The target is the bacterial Immunity protein 51, or possibly one domain of it.

Target sequence: MEAYNFETTIKPFFWVASEKTFSVCLNAGTYKPDIFDWRKDEGFEGNGYDWVSLAKVFVNEKRPDIAEEIKFDPEADMFCAYSSNPEKLKEFVLDFKKTCEDELAIQDLFSRAELD

Starting binder: SSEAERIIEEARGLKEEFEKFDLTEEEVKGATLEELEAIDVEEVENIVNRIIDLLKRLRELVSPKIFFEVVLQFKKAFRVFHDIKKELFRARQ

The two are predicted to dock like this:
Amino acid sequence: MEAYNFETTIKPFFWVASEKTFSVCLNAGTYKPDIFDWRKDEGFEGNGYDWVSLAKVFVNEKRPDIAEEIKFDPEADMFCAYSSNPEKLKEFVLDFKKTCEDELAIQDLFSRAELD
Amino acid sequence: SSEAERIIEEARGLKEEFEKFDLTEEEVKGATLEELEAIDVEEVENIVNRIIDLLKRLRELVSPKIFFEVVLQFKKAFRVFHDIKKELFRARQ
Repeated sequence: MEAYNFETTIKPFFWVASEKTFSVCLNAGTYKPDIFDWRKDEGFEGNGYDWVSLAKVFVNEKRPDIAEEIKFDPEADMFCAYSSNPEKLKEFVLDFKKTCEDELAIQDLFSRAELD
Repeated sequence: SSEAERIIEEARGLKEEFEKFDLTEEEVKGATLEELEAIDVEEVENIVNRIIDLLKRLRELVSPKIFFEVVLQFKKAFRVFHDIKKELFRARQ
């Protein structure tokens, strides 16, 4: 169980608890910005909206069991995912970060992302 | 007041400058190429990028919760500028 170390483990993603809603966010450009480079001619620039496009492919293909629990609300250079279910949101960000660290896996998923 | 407060006030001033363009997401998404090109996109970009640069500095000065709450104040400006870039890209294809 990694609960007390969770916020450190998910860096550079950061956790926000707000009333009955939980959010996990990333400032785009600070983490693996090169993921988006090869599709730049399609309009991807690596902003928060592009991170959502990638995260949608990830959750729908790799974690369909939690897909309905996870919503996205990007803000310019800030990726944001939110849920009322903190346990599922924690599972999402841990698995998503792990997949981002796997260059072949994340590039394969990104190949199917749609421009928002 | 702290450096964080000065940054927030400067960003809010830039938001007021952005608001002078009187743009909505709906207007941008429905705009023709000619209407999009009539927007002073260079100036909108300058304003929004200066807000973003200020917020990147703020991120290092405040808690993640405070940072998140401040960023929400600029949501409309960020979305509108994103939509301008996206619609111009699409229209020029």

All structures and binding effects described here are predicted by computation, not measured.

Applied to the starting binder, Phe78Leu and Arg79Leu are predicted to be detrimental to binding. On binder helix 5, Phe78 lies against the target's Glu75 and Ala76, and Arg79 against its Tyr49. With two leucines, the binder has no reliable placement. Leucine may lack the reach to replace a ring or a long charged chain, but neither swap is tested alone. Both are dropped.

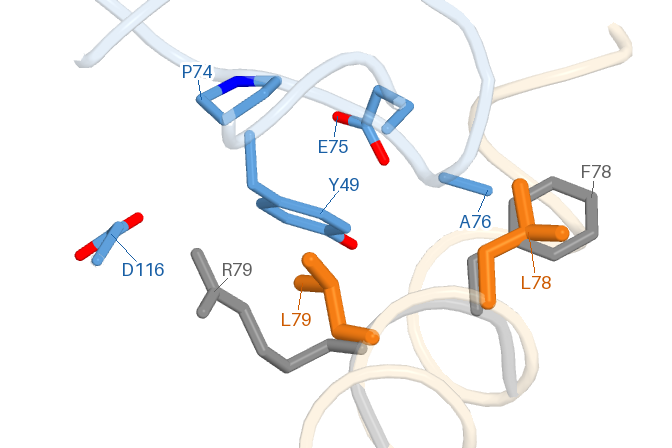
Phe78Leu and Arg79Leu overlaid on the earlier pose, with old side chains gray, new ones orange and target residues, including Tyr49, Glu75 and Ala76, blue. The close-ups each come from a single predicted structure, whose polar contacts are dashed; the text follows the consensus of the predictions, so the two can differ.

Should Lys65His and Arg90Lys be made, recognition of the target is expected to continue largely unaltered. Binder Lys65 only grazes target Val16 and Ala17, while histidine rests on Val16. Binder position 90 loses a faint contact with target Leu115. Both positions seem peripheral, and the starting design stays.

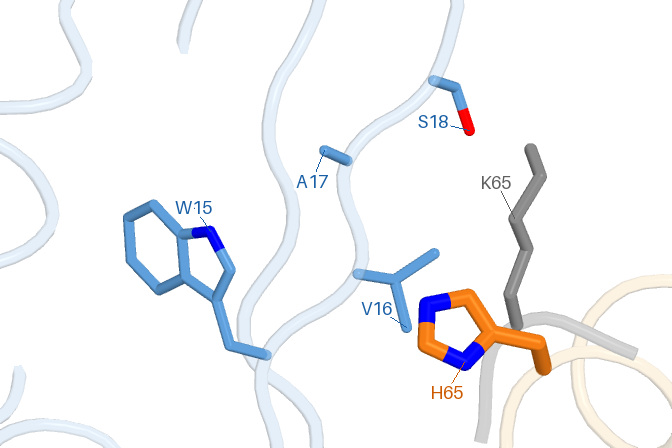
Lys65His beside target Trp15, Val16, Ala17 and Ser18.

The variant with Phe68Tyr, Leu72Phe and His82Ser shows a predicted loss in affinity. Binder Phe68 normally covers a largely nonpolar patch on the target's strands: Val16, Ser23, Cys25, Met78 and Cys80. Binder Leu72 brushes target Glu75, and binder His82 leans on target Tyr49. The variant cannot be placed with confidence, so its contacts offer no explanation, and it is set aside.

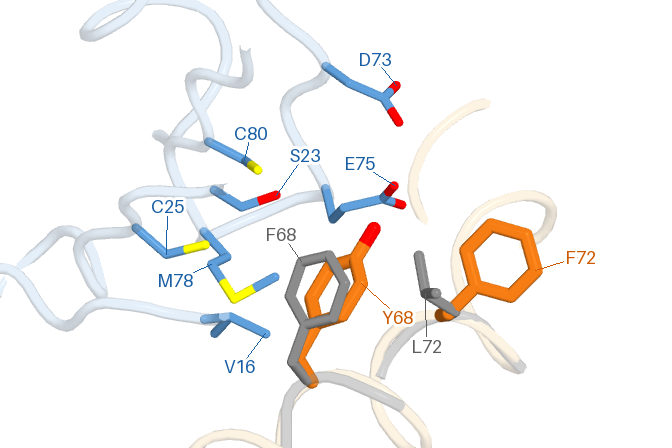
Phe68Tyr and Leu72Phe overlaid on the earlier pose, near target Val16, Cys25, Glu75 and Met78.

Our model estimates that Phe68Tyr with Leu72Val leaves binding about the same. The tyrosine keeps the target's strand patch except for Ser23, and the valine brushes target Glu75 as leucine does. Since the added hydroxyl is tolerated here, the previous loss more likely involves Leu72Phe or His82Ser. Neither swap is kept.

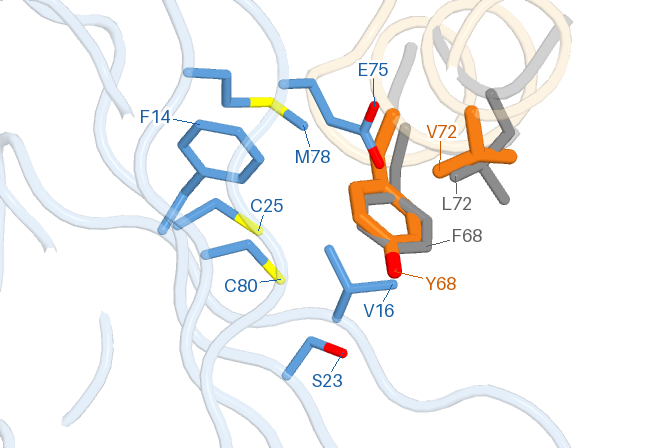
Phe68Tyr and Leu72Val with target Val16, Cys25, Glu75, Met78 and Cys80.

In the Lys56Arg and Lys65Phe variant, the modelled interaction is preserved. Binder Arg56 turns a faint contact with target Asp77 into a salt bridge, a pairing of opposite charges, and binder Phe65 meets target Ser18. Elsewhere, binder Phe89 gains target Asp41, but binder Phe68 and Val71 lose target Val16 and Met78, respectively. Gains and losses may cancel, and the start remains the best design so far.

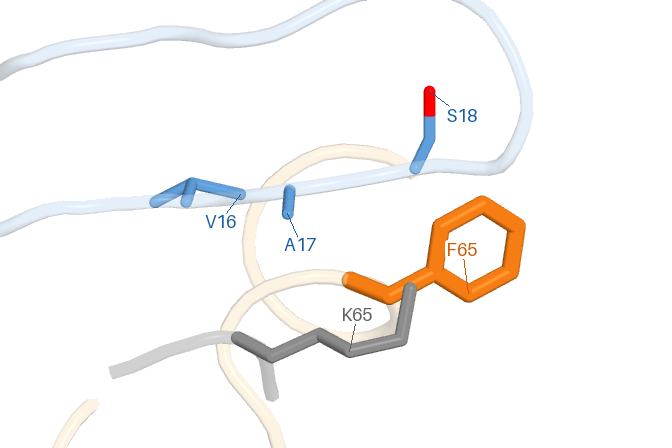
Lys65Phe beside target Val16, Ala17 and Ser18.

If the binder undergoes Ile52Leu and Arg59Gln, its complex is predicted to form more readily. Both sit on helix 4, where position 52 skims target Ala76 and Asp77 before and after. Arg59 merely rests against target Asn27, whereas glutamine hydrogen-bonds to it. Amides pair well, each offering a donor and an acceptor, so this bond plausibly helps, though the swap is not isolated. Binder Lys86 and Phe89 also gain target Leu115 and Asp41, respectively, while binder Phe68 loses target Ser23. Both swaps are carried forward.

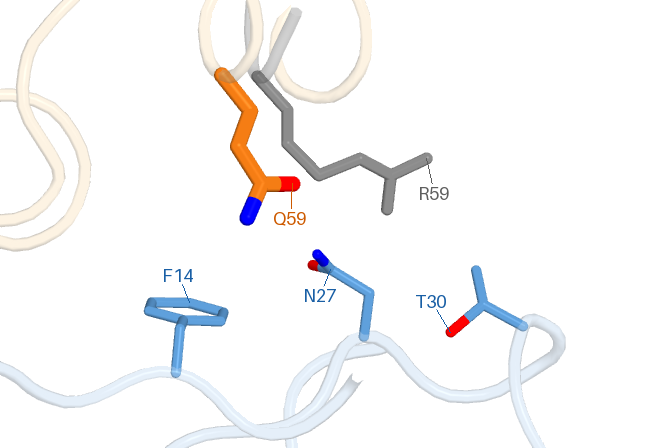
Arg59Gln with target Phe14, Asn27 and Thr30.

Applied to this new binder, Leu52Ile and Val70Thr are predicted to be neutral for binding. The restored isoleucine sits against target Asp77, and neither residue at binder position 70 holds a target contact. Binder Phe67 gains target Phe14 and binder Phe68 regains target Ser23, without clear benefit. The harmless reversal suggests that Gln59 matters more than Leu52. The best design so far is unchanged.

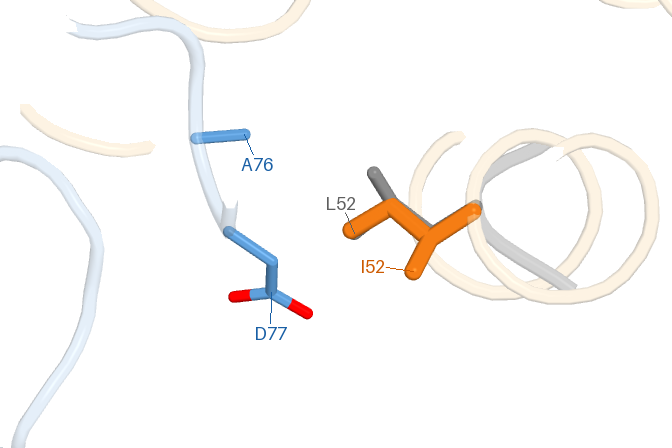
Leu52Ile beside target Ala76 and Asp77.

Should Lys65Ile and Lys75Asn be made, recognition is expected to deteriorate. Binder position 65 stays marginal beside target Val16 and Ala17. Binder Lys75, however, forms a salt bridge with target Asp73 and lies along Glu75, while asparagine offers only a hydrogen bond to Glu75. A short, neutral side chain probably suits this acidic loop less well. The swaps are dropped.

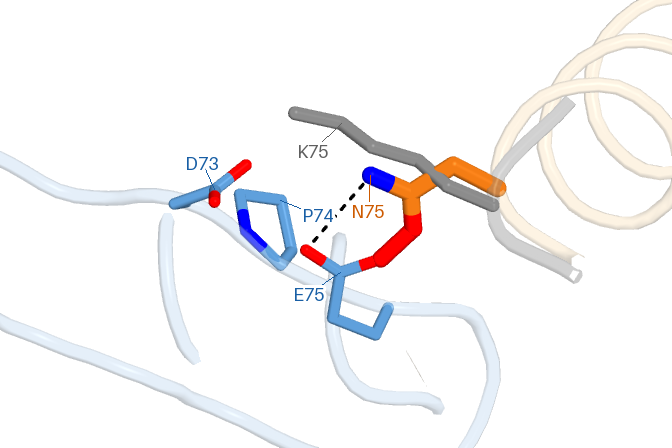
Lys75Asn with target Asp73, Pro74 and Glu75.

The variant with Lys75Arg and Phe89Val shows a computed loss in affinity. Arginine keeps the positive charge and bridges to both Asp73 and Glu75 of the target, and binder Leu72 settles against Glu75 too. Valine, though, loses the phenylalanine's hold on target Asp41, Glu42 and Gly43. The missing ring is the likelier cause, and neither swap is kept.

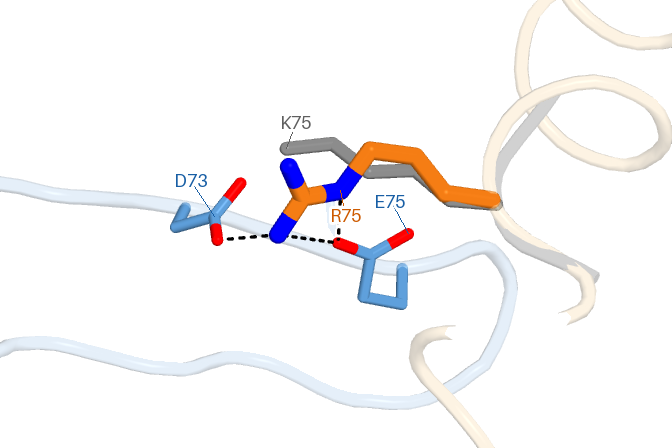
Lys75Arg with target Asp73 and Glu75.

Our model estimates that Phe68Val with Phe78Arg diminishes binding. Binder Phe68 presses on target Cys25, Met78 and Cys80, but valine scarcely reaches the strands. Binder Arg78 only skims target Glu75 through Met78, where the ring rested on Glu75 and Ala76. Binder Val71 also loses target Glu75. New contacts from binder Phe67 to target Phe14 and binder His82 to target Asn47 do not compensate. Lost aromatic packing probably explains this step, which is not retained.

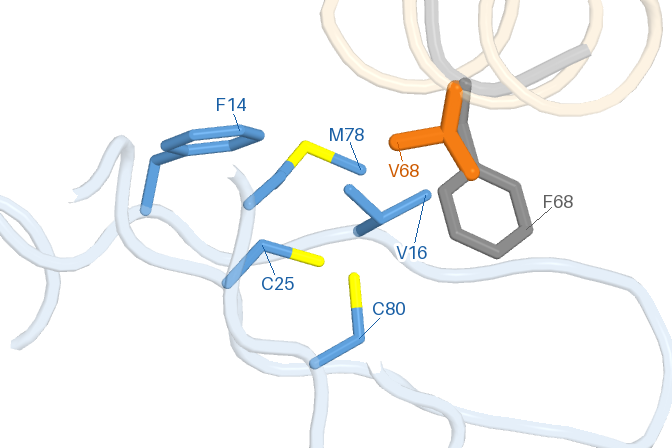
Phe68Val with target Phe14, Val16, Cys25, Met78 and Cys80.

In the Pro64Val and Arg79His variant, the predicted interaction is greatly weakened. In the best design so far, Pro64 sits on target Phe14, while Arg79 lies against target Tyr49, makes a backbone hydrogen bond with it and forms a salt bridge with target Asp116. Histidine is shorter and mostly uncharged, which may matter, but no dependable pose emerges to confirm this. The variant is discarded.

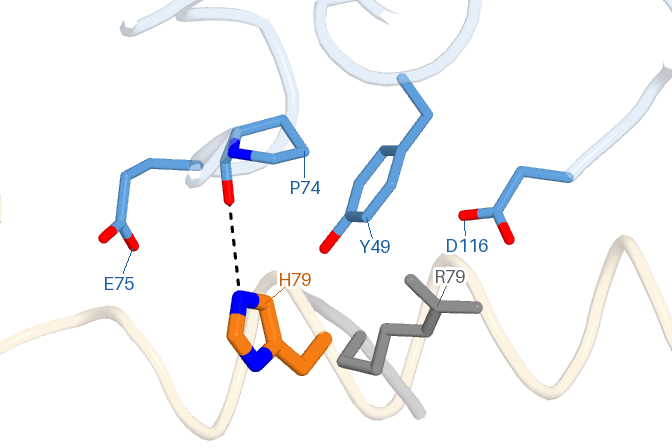
Arg79His with target Tyr49, Pro74, Glu75 and Asp116.

If the binder undergoes Phe67Leu, Phe68Tyr and Arg79Ala, its complex is expected to form far less readily. Binder Phe67 only lightly touches target Asn27 and Met78, and tyrosine at 68 has already been tolerated on the strand patch. Suspicion therefore falls on alanine, too short to replace arginine against target Tyr49 and Asp116. The variant's placement is uncertain, so this remains an inference, and no swap is kept.

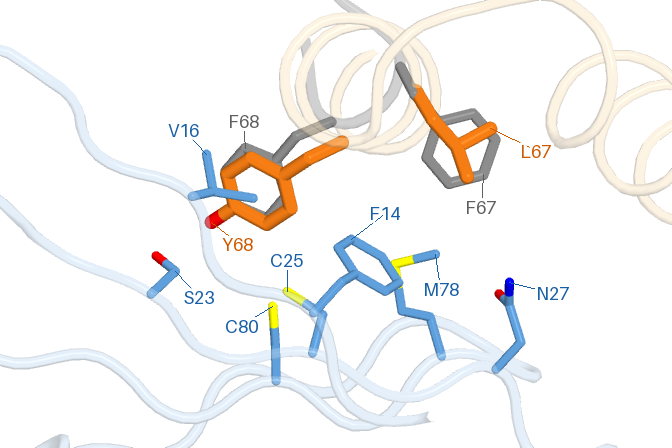
Phe67Leu and Phe68Tyr near target Phe14, Cys25, Asn27 and Met78.

Applied to the best design so far, Pro64Glu and Arg79Lys are predicted to be neutral. Glutamate still contacts target Phe14 and adds a salt bridge to target Lys11. Lysine stays against target Tyr49 but loses the hydrogen bond and the Asp116 bridge. Binder Lys65 also bonds to the backbone of target Ala17, and binder Phe68 regains target Ser23. A long, positive side chain may suffice at 79, although the gains could mask a cost. These swaps are not carried forward.

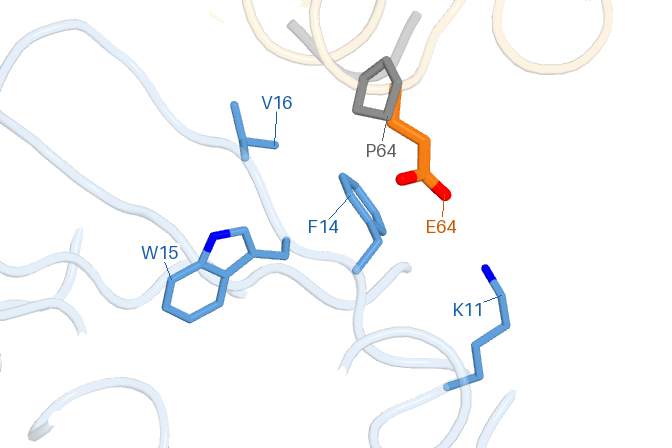
Pro64Glu with target Lys11, Phe14, Trp15 and Val16.

Should Lys75Tyr and Lys85Val be made, recognition is predicted to deteriorate sharply. These binder lysines pair with target Asp73 and Glu45, respectively, and neither replacement is charged. Removing both salt bridges is a reasonable explanation, though the model finds no convincing arrangement to inspect. Both lysines stay.

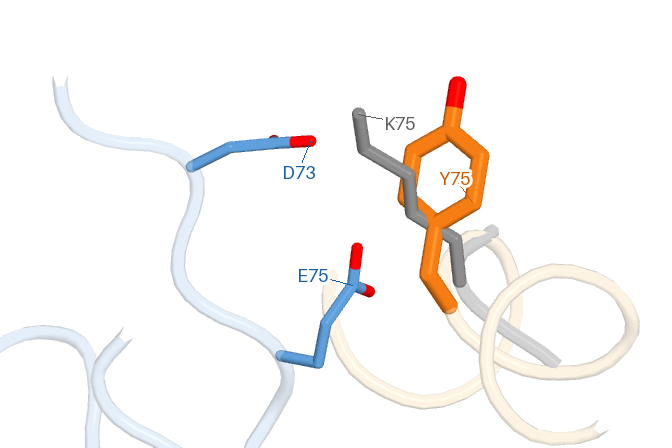
Lys75Tyr overlaid on the earlier pose, beside target Asp73 and Glu75.

The variant with Asn49Asp, Leu52Lys and Leu61Val shows a predicted gain in affinity. Binder positions 49 and 61 make no lasting target contact before or after. At 52, leucine hardly reaches target Ala76 and Asp77, whereas lysine lies along Asp77 and forms a salt bridge with it. That charge pair is the most visible explanation, though the other swaps could act indirectly through helix 4. All three enter the best design so far.

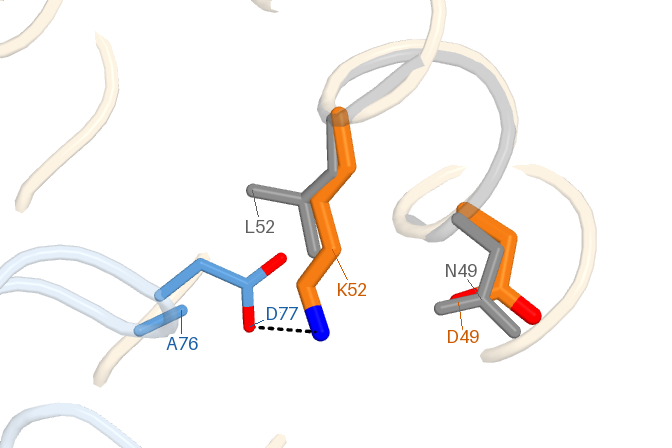
Leu52Lys and Asn49Asp with target Ala76 and Asp77.

Our model estimates that Phe67Tyr with Leu72Lys boosts binding greatly. Tyrosine keeps the ring against target Phe14 and adds packing and a hydrogen bond with target Asn27. Where leucine only brushes target Glu75, lysine lies along it, forms salt bridges with it and Asp73, and hydrogen-bonds to the Asp73 backbone. Binder Phe78 also picks up contact with target Glu75. Each swap appears to supply a partner for polar target groups, but their shares cannot be separated. Both are kept.

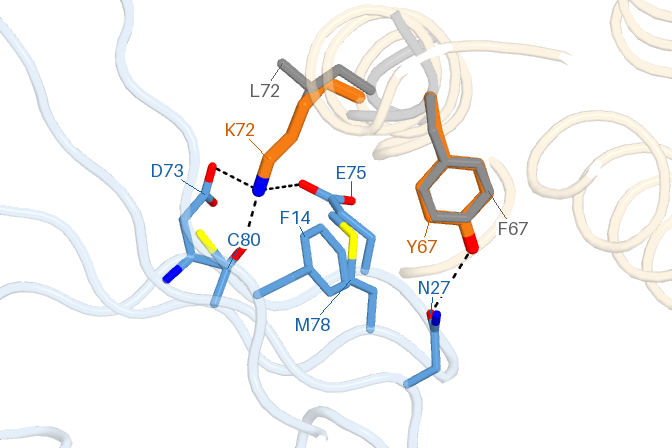
Phe67Tyr and Leu72Lys with target Phe14, Asn27, Asp73 and Glu75.

The best design overall carries Asn49Asp, Ile52Lys, Arg59Gln, Leu61Val, Phe67Tyr and Leu72Lys, and is predicted to bind far better than the start, with a confidently modelled interface.

Final binder: SSEAERIIEEARGLKEEFEKFDLTEEEVKGATLEELEAIDVEEVENIVDRIKDLLKRLQEVVSPKIYFEVVKQFKKAFRVFHDIKKELFRARQ

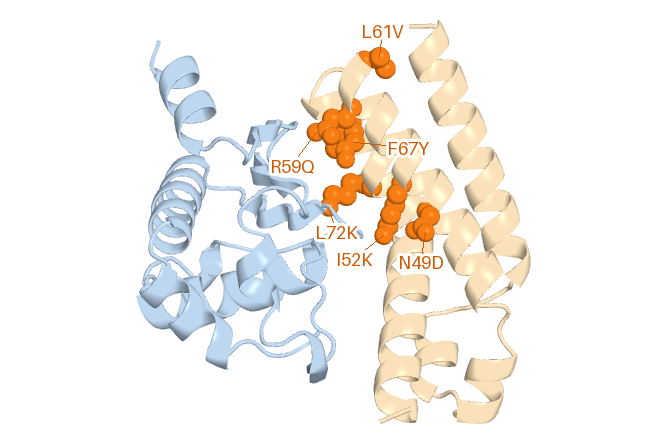
The whole final complex, with the target pale blue, the binder pale orange and side chains that differ from the start as orange spheres.

The predictions favor a binder that combines aromatic packing with positive charge, mostly along helix 5. Binder position 68 suits phenylalanine or tyrosine over the target's strands. Binder Phe78 covers target Glu75 and Ala76, and binder Phe89 covers target Asp41 through Gly43. Against target Tyr49, the binder keeps His82 and appears to need arginine or lysine at 79.

The target's acidic loops favor binder lysines: 72 and 75 facing Asp73 and Glu75, 52 facing Asp77, and 85 facing Glu45. Target Asn27 favors hydrogen-bonding partners, here binder Gln59 and Tyr67. An extra salt bridge does not guarantee a predicted gain, as the variants with binder Arg56 and Glu64 show.

The predictions argue against replacing the binder's rings at 68, 78 or 89 with nonaromatic side chains, removing the charge at 75 or 85, or putting a shorter, neutral residue at 79. Because every step combines swaps, these preferences are inferences from the pattern of results.